# Nanobody substitutions against an Agrobacterium CdiI protein

The surface this nanobody covers is made of several helices and the loops beside them, offering hydrophobic side chains along with exposed backbone. It belongs to a CdiI immunity protein domain-containing protein from Agrobacterium. Every structure and outcome here is a computer prediction, with no experimental check.

Target sequence: MSNTTIIERIKTTWYDFSVGELALTAFIDNYHRDVDAPEGLPYPLIVEAREIAHELQALVWAIKEDCVVDTLPAFRSLTAWIAKVQALRN

Starting nanobody: QVQLQESGGGLVQAGGSLRLSCAASERTLSTYVVGWFRQGPGKEREFAAAINFSLGSTYYADSVKGRFTISRDNDKNTVYLQMNSLKPDDTAVYYCAAVSLLRVTGITDPSKYSYWGQGTQVTVSS

Predicted complex (target, then binder):
């Protein structure tokens, strides 16, 4: 799967989540799958993406436990990561 | 698990304004999408507006865009619908509804929402 195709899928699923068309859990599952693809991304960005995915999964567990959570730090990390990865495109 | 209570409905003349409130109890709305739906006489329930309580993103039906504003108050666990430039066609029972960010898959589809308030009547006279 090409780097360009992975980036576009991540952007699309993030947008769909943002407008209420995709559940957070579905976004996280897609994100895990896409960032584990072996080609096309520099290793530091893959490590960062795995950290973001762990933060997102922790939010899911906290929401399931009816905990008060602040979702914005993880969402900001994700949008910043998308911008970094987008900047690598030809 | 989320209990929703609408308020602020009433009788208003065309061109007037009302502000509806939807207060939640039992759970915070901070990880929910909250929507306003309305059902006019002899009509199906239709989407009016929604807010992603976490991101603050808003969405409006074309029929209310520019006239209605949805907003939130995290501290009061409340969503507001400010309705301006009201028309007789806006006459309806207005319902608030909520669905978790974990589950939301269709912001304009009433069948996708998990929790519903009892509704508040808005009547706009000519």
């Amino acid at each position: 799967m090409s780097n360009t195709t992975i980036i576009e899928r991540i952007k699309t699923t993030w947008y769909d989540f943002s407008v209420g068309e995709l559940a957070l859990t579905a976004f996280i599952d897609n994100y895990h799958r896409d960032v584990d693809a072996p080609e096309g991304l520099p290793y530091p960005l893959i490590v960062e993406a795995r950290e973001i995915a762990h933060e997102l999964q922790a939010l899911v567990w906290a929401i399931k436990e009816d905990c008060v959570v602040d979702t914005l730090p993880a969402f900001r990390s994700l949008t910043a990561w998308i911008a970094k990865v987008q900047a690598l495109r030809n | 698990q989320v209990q929703l209570q609408e308020s602020g409905g009433g009788l208003v003349q065309a061109g007037g304004s009302l502000r509806l409130s939807c207060a939640a109890s039992e759970r915070t709305l901070s990880t929910y999408v909250v929507g306003w739906f309305r059902q006019g006489p002899g009509k199906e329930r239709e989407f009016a507006a929604a807010i992603n309580f976490s991101l603050g993103s808003t969405y409006y039906a074309d029929s209310v865009k520019g006239r209605f504003t949805i907003s939130r108050d995290n501290d009061k666990n409340t969503v507001y619908l400010q309705m301006n430039s009201l028309k007789p066609d806006d006459t309806a029972v207005y319902y608030c509804a909520a669905v978790s960010l974990l589950r939301v898959t269709g912001i304009t589809d009433p069948s996708k929402y998990s929790y519903w308030g009892q509704g508040t009547q808005v009547t706009v006279s000519s």

Residues are numbered sequentially along each chain, without an antibody numbering scheme. The binder's CDR1 reaches target I63 and forms a salt bridge from its R27 to target D66. CDR2 lies against target S18, T71 and F75, while CDR3 follows the target's backbone from G20 to T25. Each variant is built on the incumbent, the best design so far, and compared with it.

## V33M

Binder V33, in CDR1, has no lasting contact with the target. Should we expect V33M to leave binding intact, or change it?

Leave it about intact, the prediction says, so the starting design remains the incumbent. M33 reaches target V19. In CDR2, N52 gains a hydrogen bond to the backbone of target S18, S57 meets that same serine, and L55 meets target F17. Extra contacts evidently need not add up to an advantage.

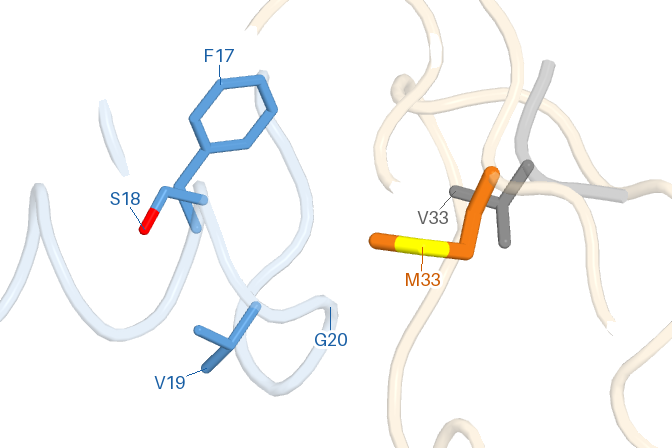
V33M beside target F17, S18, V19 and G20, with the old side chain in gray, the new one in orange and target residues in blue. Here and below, any dashes link polar atoms that lie close in one sampled model; the text follows the consensus of the predictions, so the two can differ.

## I107P

Binder I107, in CDR3, only grazes target V19, G20 and E21. Is predicted binding stronger or weaker with I107P?

Much stronger, and this variant becomes the incumbent. P107 rests against target G20 and E21. The CDR2 contacts seen with V33M appear again, so they are unlikely to explain the gain alone. Proline restricts its own backbone, and may hold CDR3 in a shape that suits the target's loop.

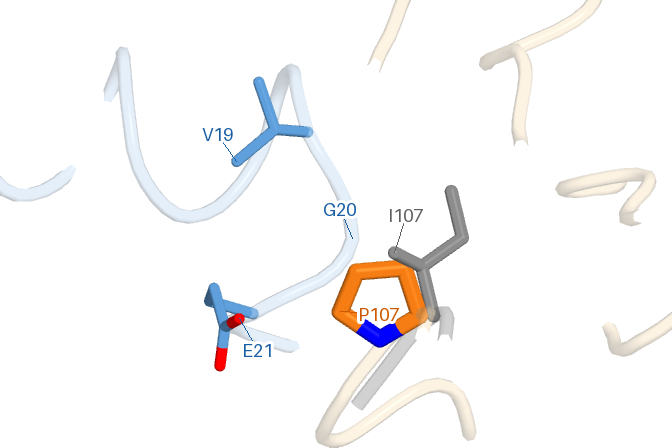
I107P with target V19, G20 and E21.

## S57L and V104T

Binder S57, in CDR2, touches target S18. Binder V104, in CDR3, lies against target G20 and shares a backbone hydrogen bond with A23. Would S57L with V104T be expected to raise or lower binding?

Lower it sharply, most likely, and neither is kept. Both positions retain their contacts, and T104 adds a hydrogen bond to the G20 backbone. Binder L101 gains target F75, while binder L55 loses target F17. Leucine may be too bulky at 57, or a hydroxyl costly to bury at 104, but the pair cannot be separated.

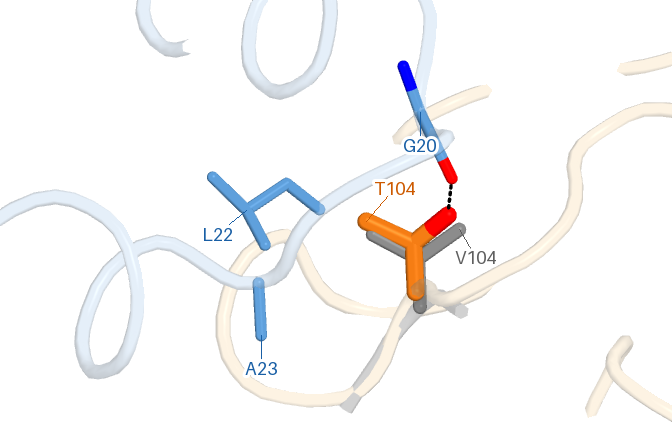
V104T with target G20, L22 and A23.

## L101R and V104L

Binder L101, in CDR3, leans on target F17 and makes a backbone hydrogen bond with target L24. Binder V104 sits by target G20 and A23. Should L101R with V104L leave binding intact, or change it?

Change it, much for the worse in the prediction, so the incumbent stands. No reliable binding arrangement emerges. Arginine brings charge to a hydrophobic spot, and leucine adds length close to the target's backbone; either could be responsible.

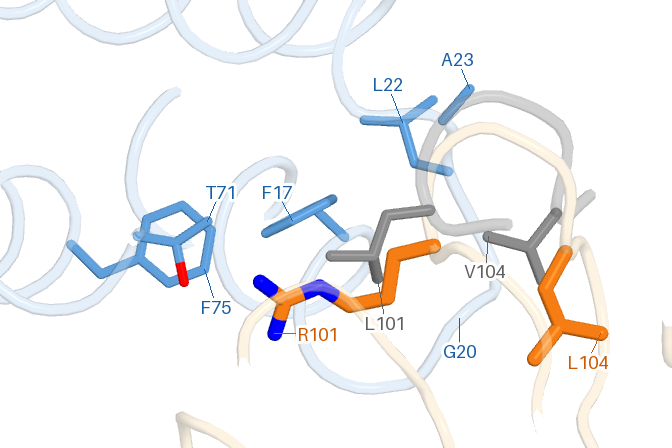
L101R and V104L with target F17, G20, L22, A23, T71 and F75.

## S54N

Binder S54, in CDR2, forms a hydrogen bond with target T71. Which word fits the modelled binding of S54N: stronger or weaker?

Weaker, by a wide margin, and the serine stays. N54 keeps the hydrogen bond and also presses against target T71 and F75, so the contacts do not explain the loss. Perhaps the larger amide fits poorly in a space suited to a hydroxyl.

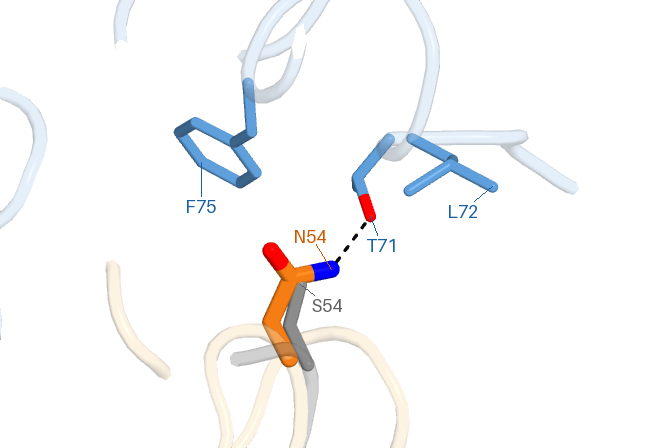
S54N with target T71, L72 and F75.

## L101I and L102K

Binder L101 contacts target F17 and L24. Its CDR3 neighbour L102 nestles among target L24, V60 and I63. Relative to the incumbent, would L101I with L102K raise or lower binding?

It is predicted to lower it greatly, and both are dropped. I101 keeps the old contacts and adds target I63. K102 still reaches target V60 and I63 but loses L24. A charge among hydrophobic side chains is a plausible cause, although isoleucine's branching near the backbone could also matter.

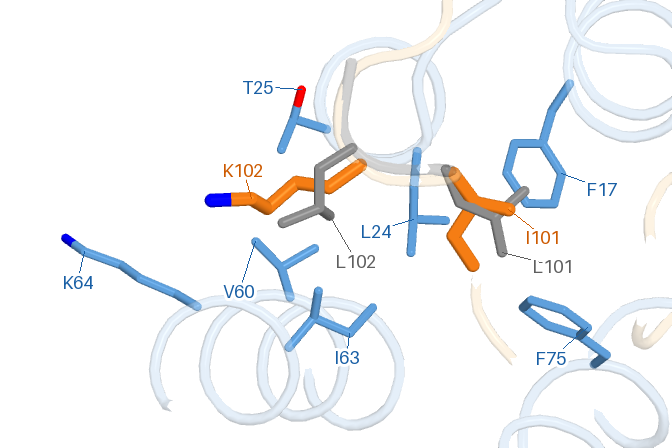
L101I and L102K with target F17, L24, T25, V60, I63, K64 and F75.

## L102F

This substitution puts an aromatic ring where binder L102 meets target L24, V60 and I63. Do we expect L102F to preserve binding, or alter it?

Alter it, with a large predicted loss, so L102 remains. The nanobody has no dependable placement on the target. Phenylalanine is hydrophobic too, which suggests that this site selects for shape as well, and that a broad, rigid ring does not fit.

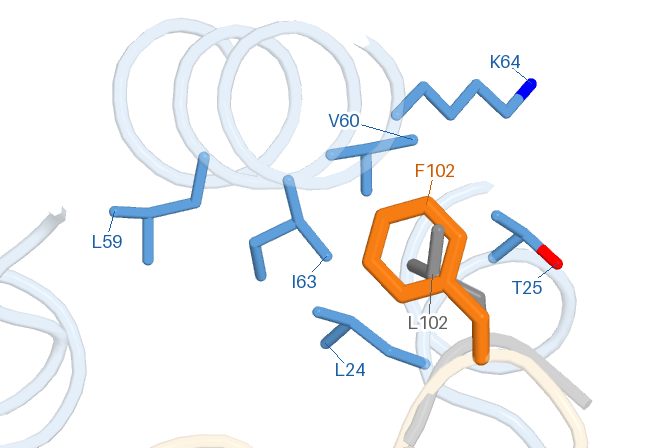
L102F with target L24, T25, L59, V60, I63 and K64.

## L101P

Binder L101 uses its side chain against target F17 and its backbone to bond with target L24. Is L101P computed to bind more strongly or more weakly?

Far more weakly, and the incumbent is unchanged. The complex cannot be modelled with confidence. Proline lacks a backbone NH and limits the chain's angles, so it may disrupt the pairing with L24, while also offering less side chain to F17.

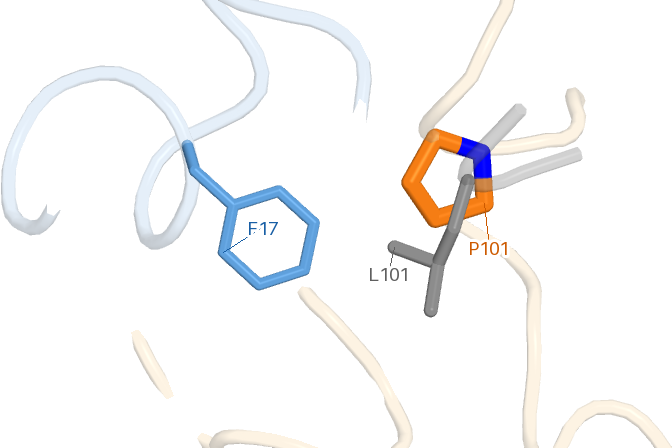
L101P near target F17, with the variant laid onto the earlier design's pose.

## S54N and V104A

Binder S54 bonds to target T71, while binder V104 touches target G20 and bonds to the A23 backbone. Would S54N with V104A be expected to raise or lower binding?

Lower it, most likely, and the pair is not kept. N54 holds the T71 bond and touches target F75. A104 preserves valine's contacts, and binder T105 gains a backbone hydrogen bond with target G20. The predicted loss is milder than for S54N alone, hinting that alanine helps by letting the backbones approach.

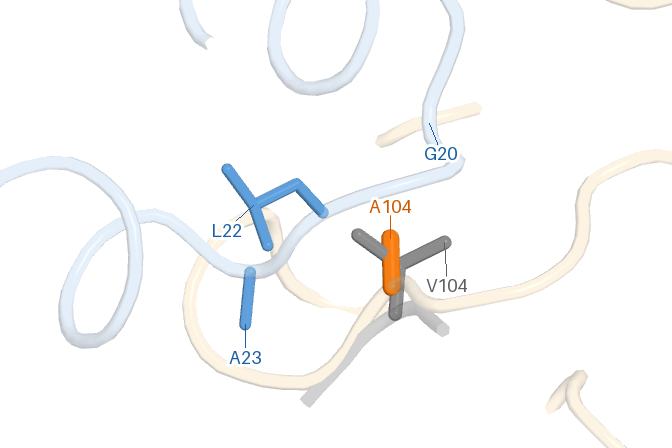
V104A with target G20, L22 and A23.

## P107M

Binder P107 rests on target G20 and E21. Should we expect P107M to leave binding intact, or change it?

Change it, with a steep predicted drop, so proline stays. M107 touches target V19 and makes a backbone hydrogen bond with G20, and binder L102 gains one to target T25. However, binder N52 loses its bond to target S18, and binder L55 loses target W14 and F17. As with the original isoleucine, a more flexible backbone here may seat the loops less well.

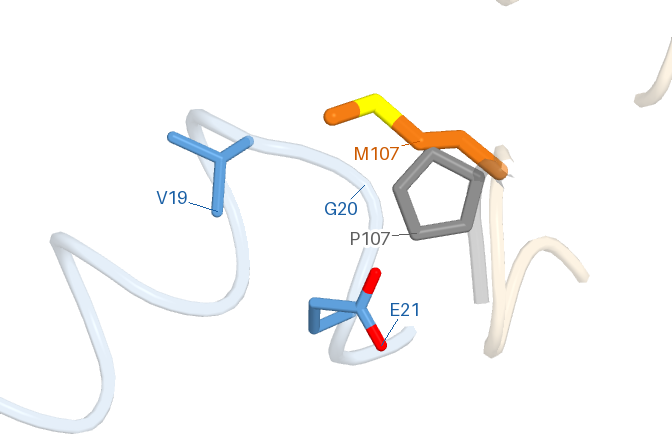
P107M with target V19, G20 and E21.

## L101Y

Binder L101 lies against target F17, with its backbone bonded to target L24. Pick the word for the predicted binding of L101Y: stronger or weaker?

Stronger, and L101Y joins I107P in the incumbent. Y101 retains those interactions and extends to target F75, although binder L102 loses touch with target L24. An uncharged aromatic ring probably suits the space between the two phenylalanines, and unlike proline it leaves the backbone free to pair.

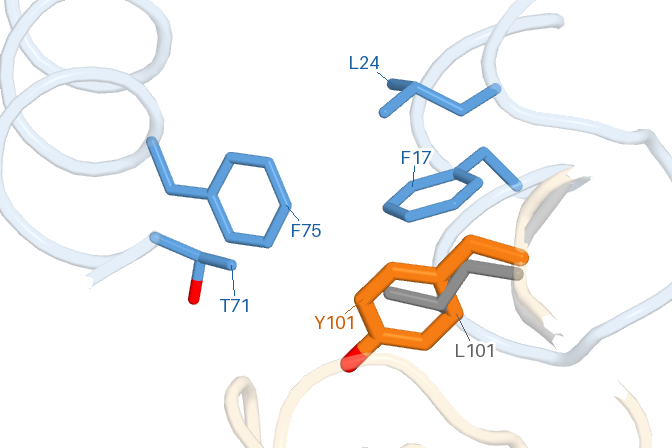
L101Y with target F17, L24, T71 and F75.

## S57T

Binder S57 sits against target S18. Relative to the incumbent, would S57T raise or lower binding?

Neither; predicted binding is about level, and serine is retained. T57 touches the same residue, and binder P107 registers a contact with target G20 again. There seems to be room for an extra methyl group, but little to gain from it.

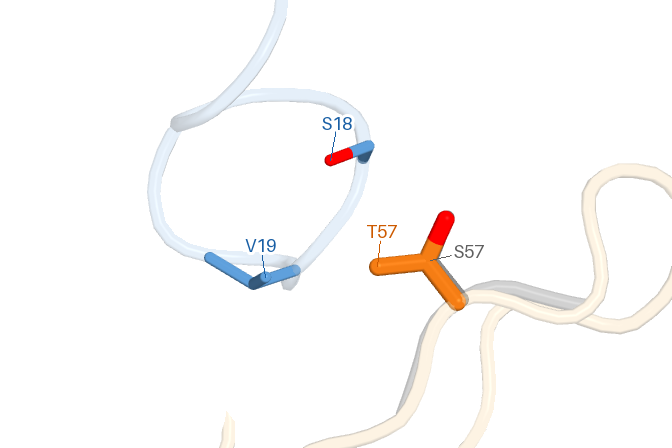
S57T with target S18 and V19.

## L55W and V104A

Binder L55, in CDR2, touches target W14, F17, S18 and F75. Binder V104 lies by target G20 and bonds to the A23 backbone. Should L55W with V104A leave binding intact, or change it?

Change it for the better, by prediction, and both enter the incumbent. W55 keeps target W14 and F75, exchanging F17 and S18 for L72 and T79. A104 holds valine's contacts, binder T105 again bonds to the target G20 backbone, and binder P107 lies against target V19 and G20. The indole may cover the helical surface more fully while alanine lets CDR3 settle closer, but neither is tested alone.

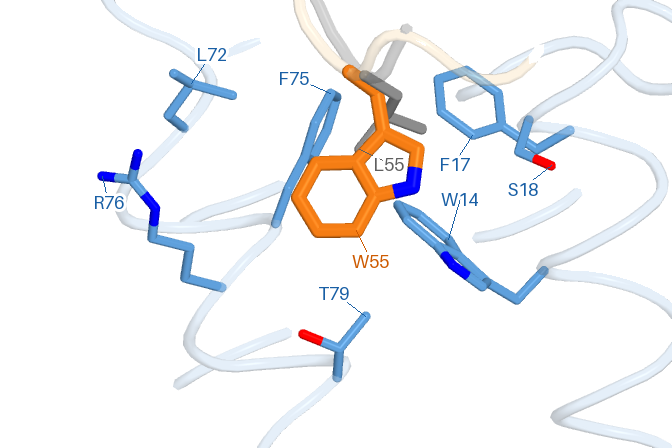
L55W with target W14, F17, S18, L72, F75, R76 and T79.

## S54W

Binder S54, now next to W55, still hydrogen-bonds to target T71. Is modelled binding stronger or weaker with S54W?

Far weaker, so S54 stays. No trustworthy docked structure results. Tryptophan removes the hydroxyl and adds considerable bulk. Together with S54N, this suggests that the position has room only for a small side chain.

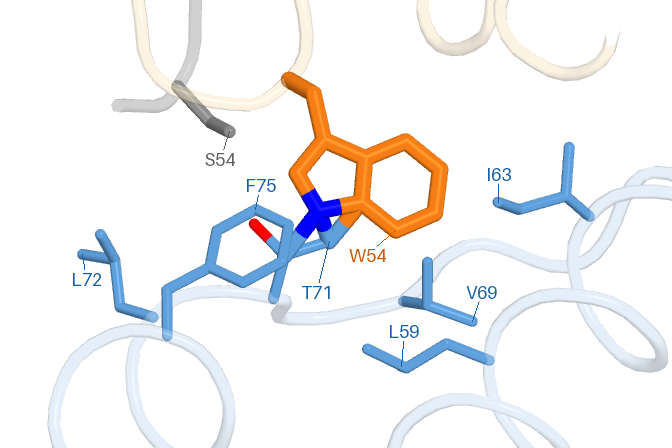
S54W with target L59, I63, V69, T71, L72 and F75.

## T105Y

Binder T105, in CDR3, meets the target through a backbone hydrogen bond with G20. Would T105Y be expected to raise or lower binding?

Lower it substantially, most likely, and threonine is kept. Y105 preserves the bond and also lies against G20, so the contacts leave the drop unexplained. Threonine may support a loop shape that tyrosine does not.

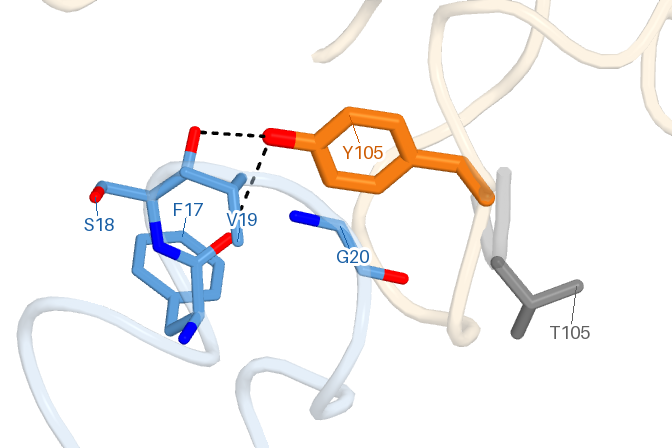
T105Y with target F17, S18, V19 and G20, with the old binder laid onto the new pose.

## N52D

Binder N52, in CDR2, hydrogen-bonds to the backbone of target S18. Do we expect N52D to leave binding intact, or change it?

Change it, with a large predicted loss, and the incumbent holds. D52 hardly reaches S18, and binder S57 loses that residue too. Binder W55 shifts from target L72 and T79 to F17 and S18. Aspartate's side chain cannot donate a hydrogen bond as asparagine's can, so the likely cause is a lost anchor to a backbone carbonyl, with a negative charge in its place.

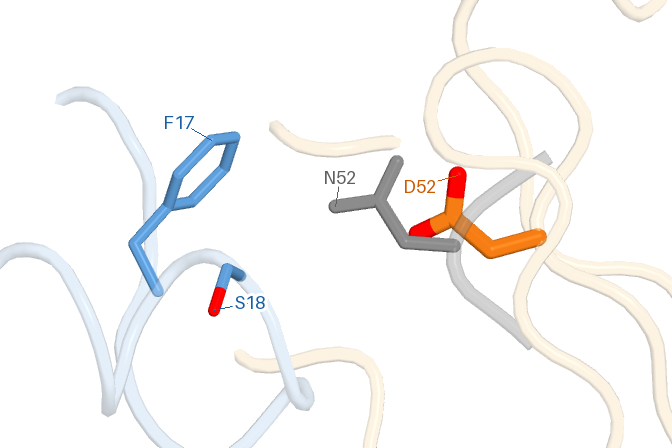
N52D with target F17 and S18.

## The design with L55W, L101Y, V104A and I107P

The best design overall carries these four substitutions. It is predicted to bind far better than the starting nanobody, and its interface is modelled with confidence.

Final sequence: QVQLQESGGGLVQAGGSLRLSCAASERTLSTYVVGWFRQGPGKEREFAAAINFSWGSTYYADSVKGRFTISRDNDKNTVYLQMNSLKPDDTAVYYCAAVSYLRATGPTDPSKYSYWGQGTQVTVSS

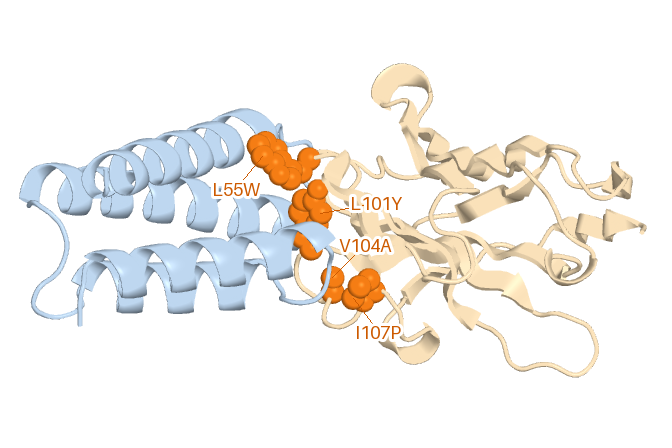
The whole final complex, with the target in pale blue, the binder in pale orange and the side chains that differ from the start as orange spheres.

## What this target wants from a binder

The predictions favor aromatic side chains around target F75: tyrosine at binder 101, which also meets target F17, and tryptophan at 55, which extends to target W14, L72 and T79. The tryptophan's support comes only in combination with V104A. Against target V60, I63 and K64, they favor leucine at 102.

Along the target's loop, the modelled interface relies on backbone hydrogen bonds, from binder 101 to target L24, 104 to A23, and 105 and 106 to G20. Compact residues are favored here: proline at 107, threonine at 105 and probably alanine at 104. CDR2 does best with a neutral donor, N52, for the target S18 backbone, a small S54 for target T71, and serine or threonine at 57. Binder R27 and T31 keep their contacts with target D66 and I63, but are never varied.

The predictions argue against larger residues at 54, aspartate at 52, proline at 101, aromatic rings at 102 or 105, and giving up P107. Positive charge at 101 or 102 also looks unfavorable, though it appears only in paired substitutions. Added contacts alone are a poor guide, since several variants gain them while losing predicted affinity.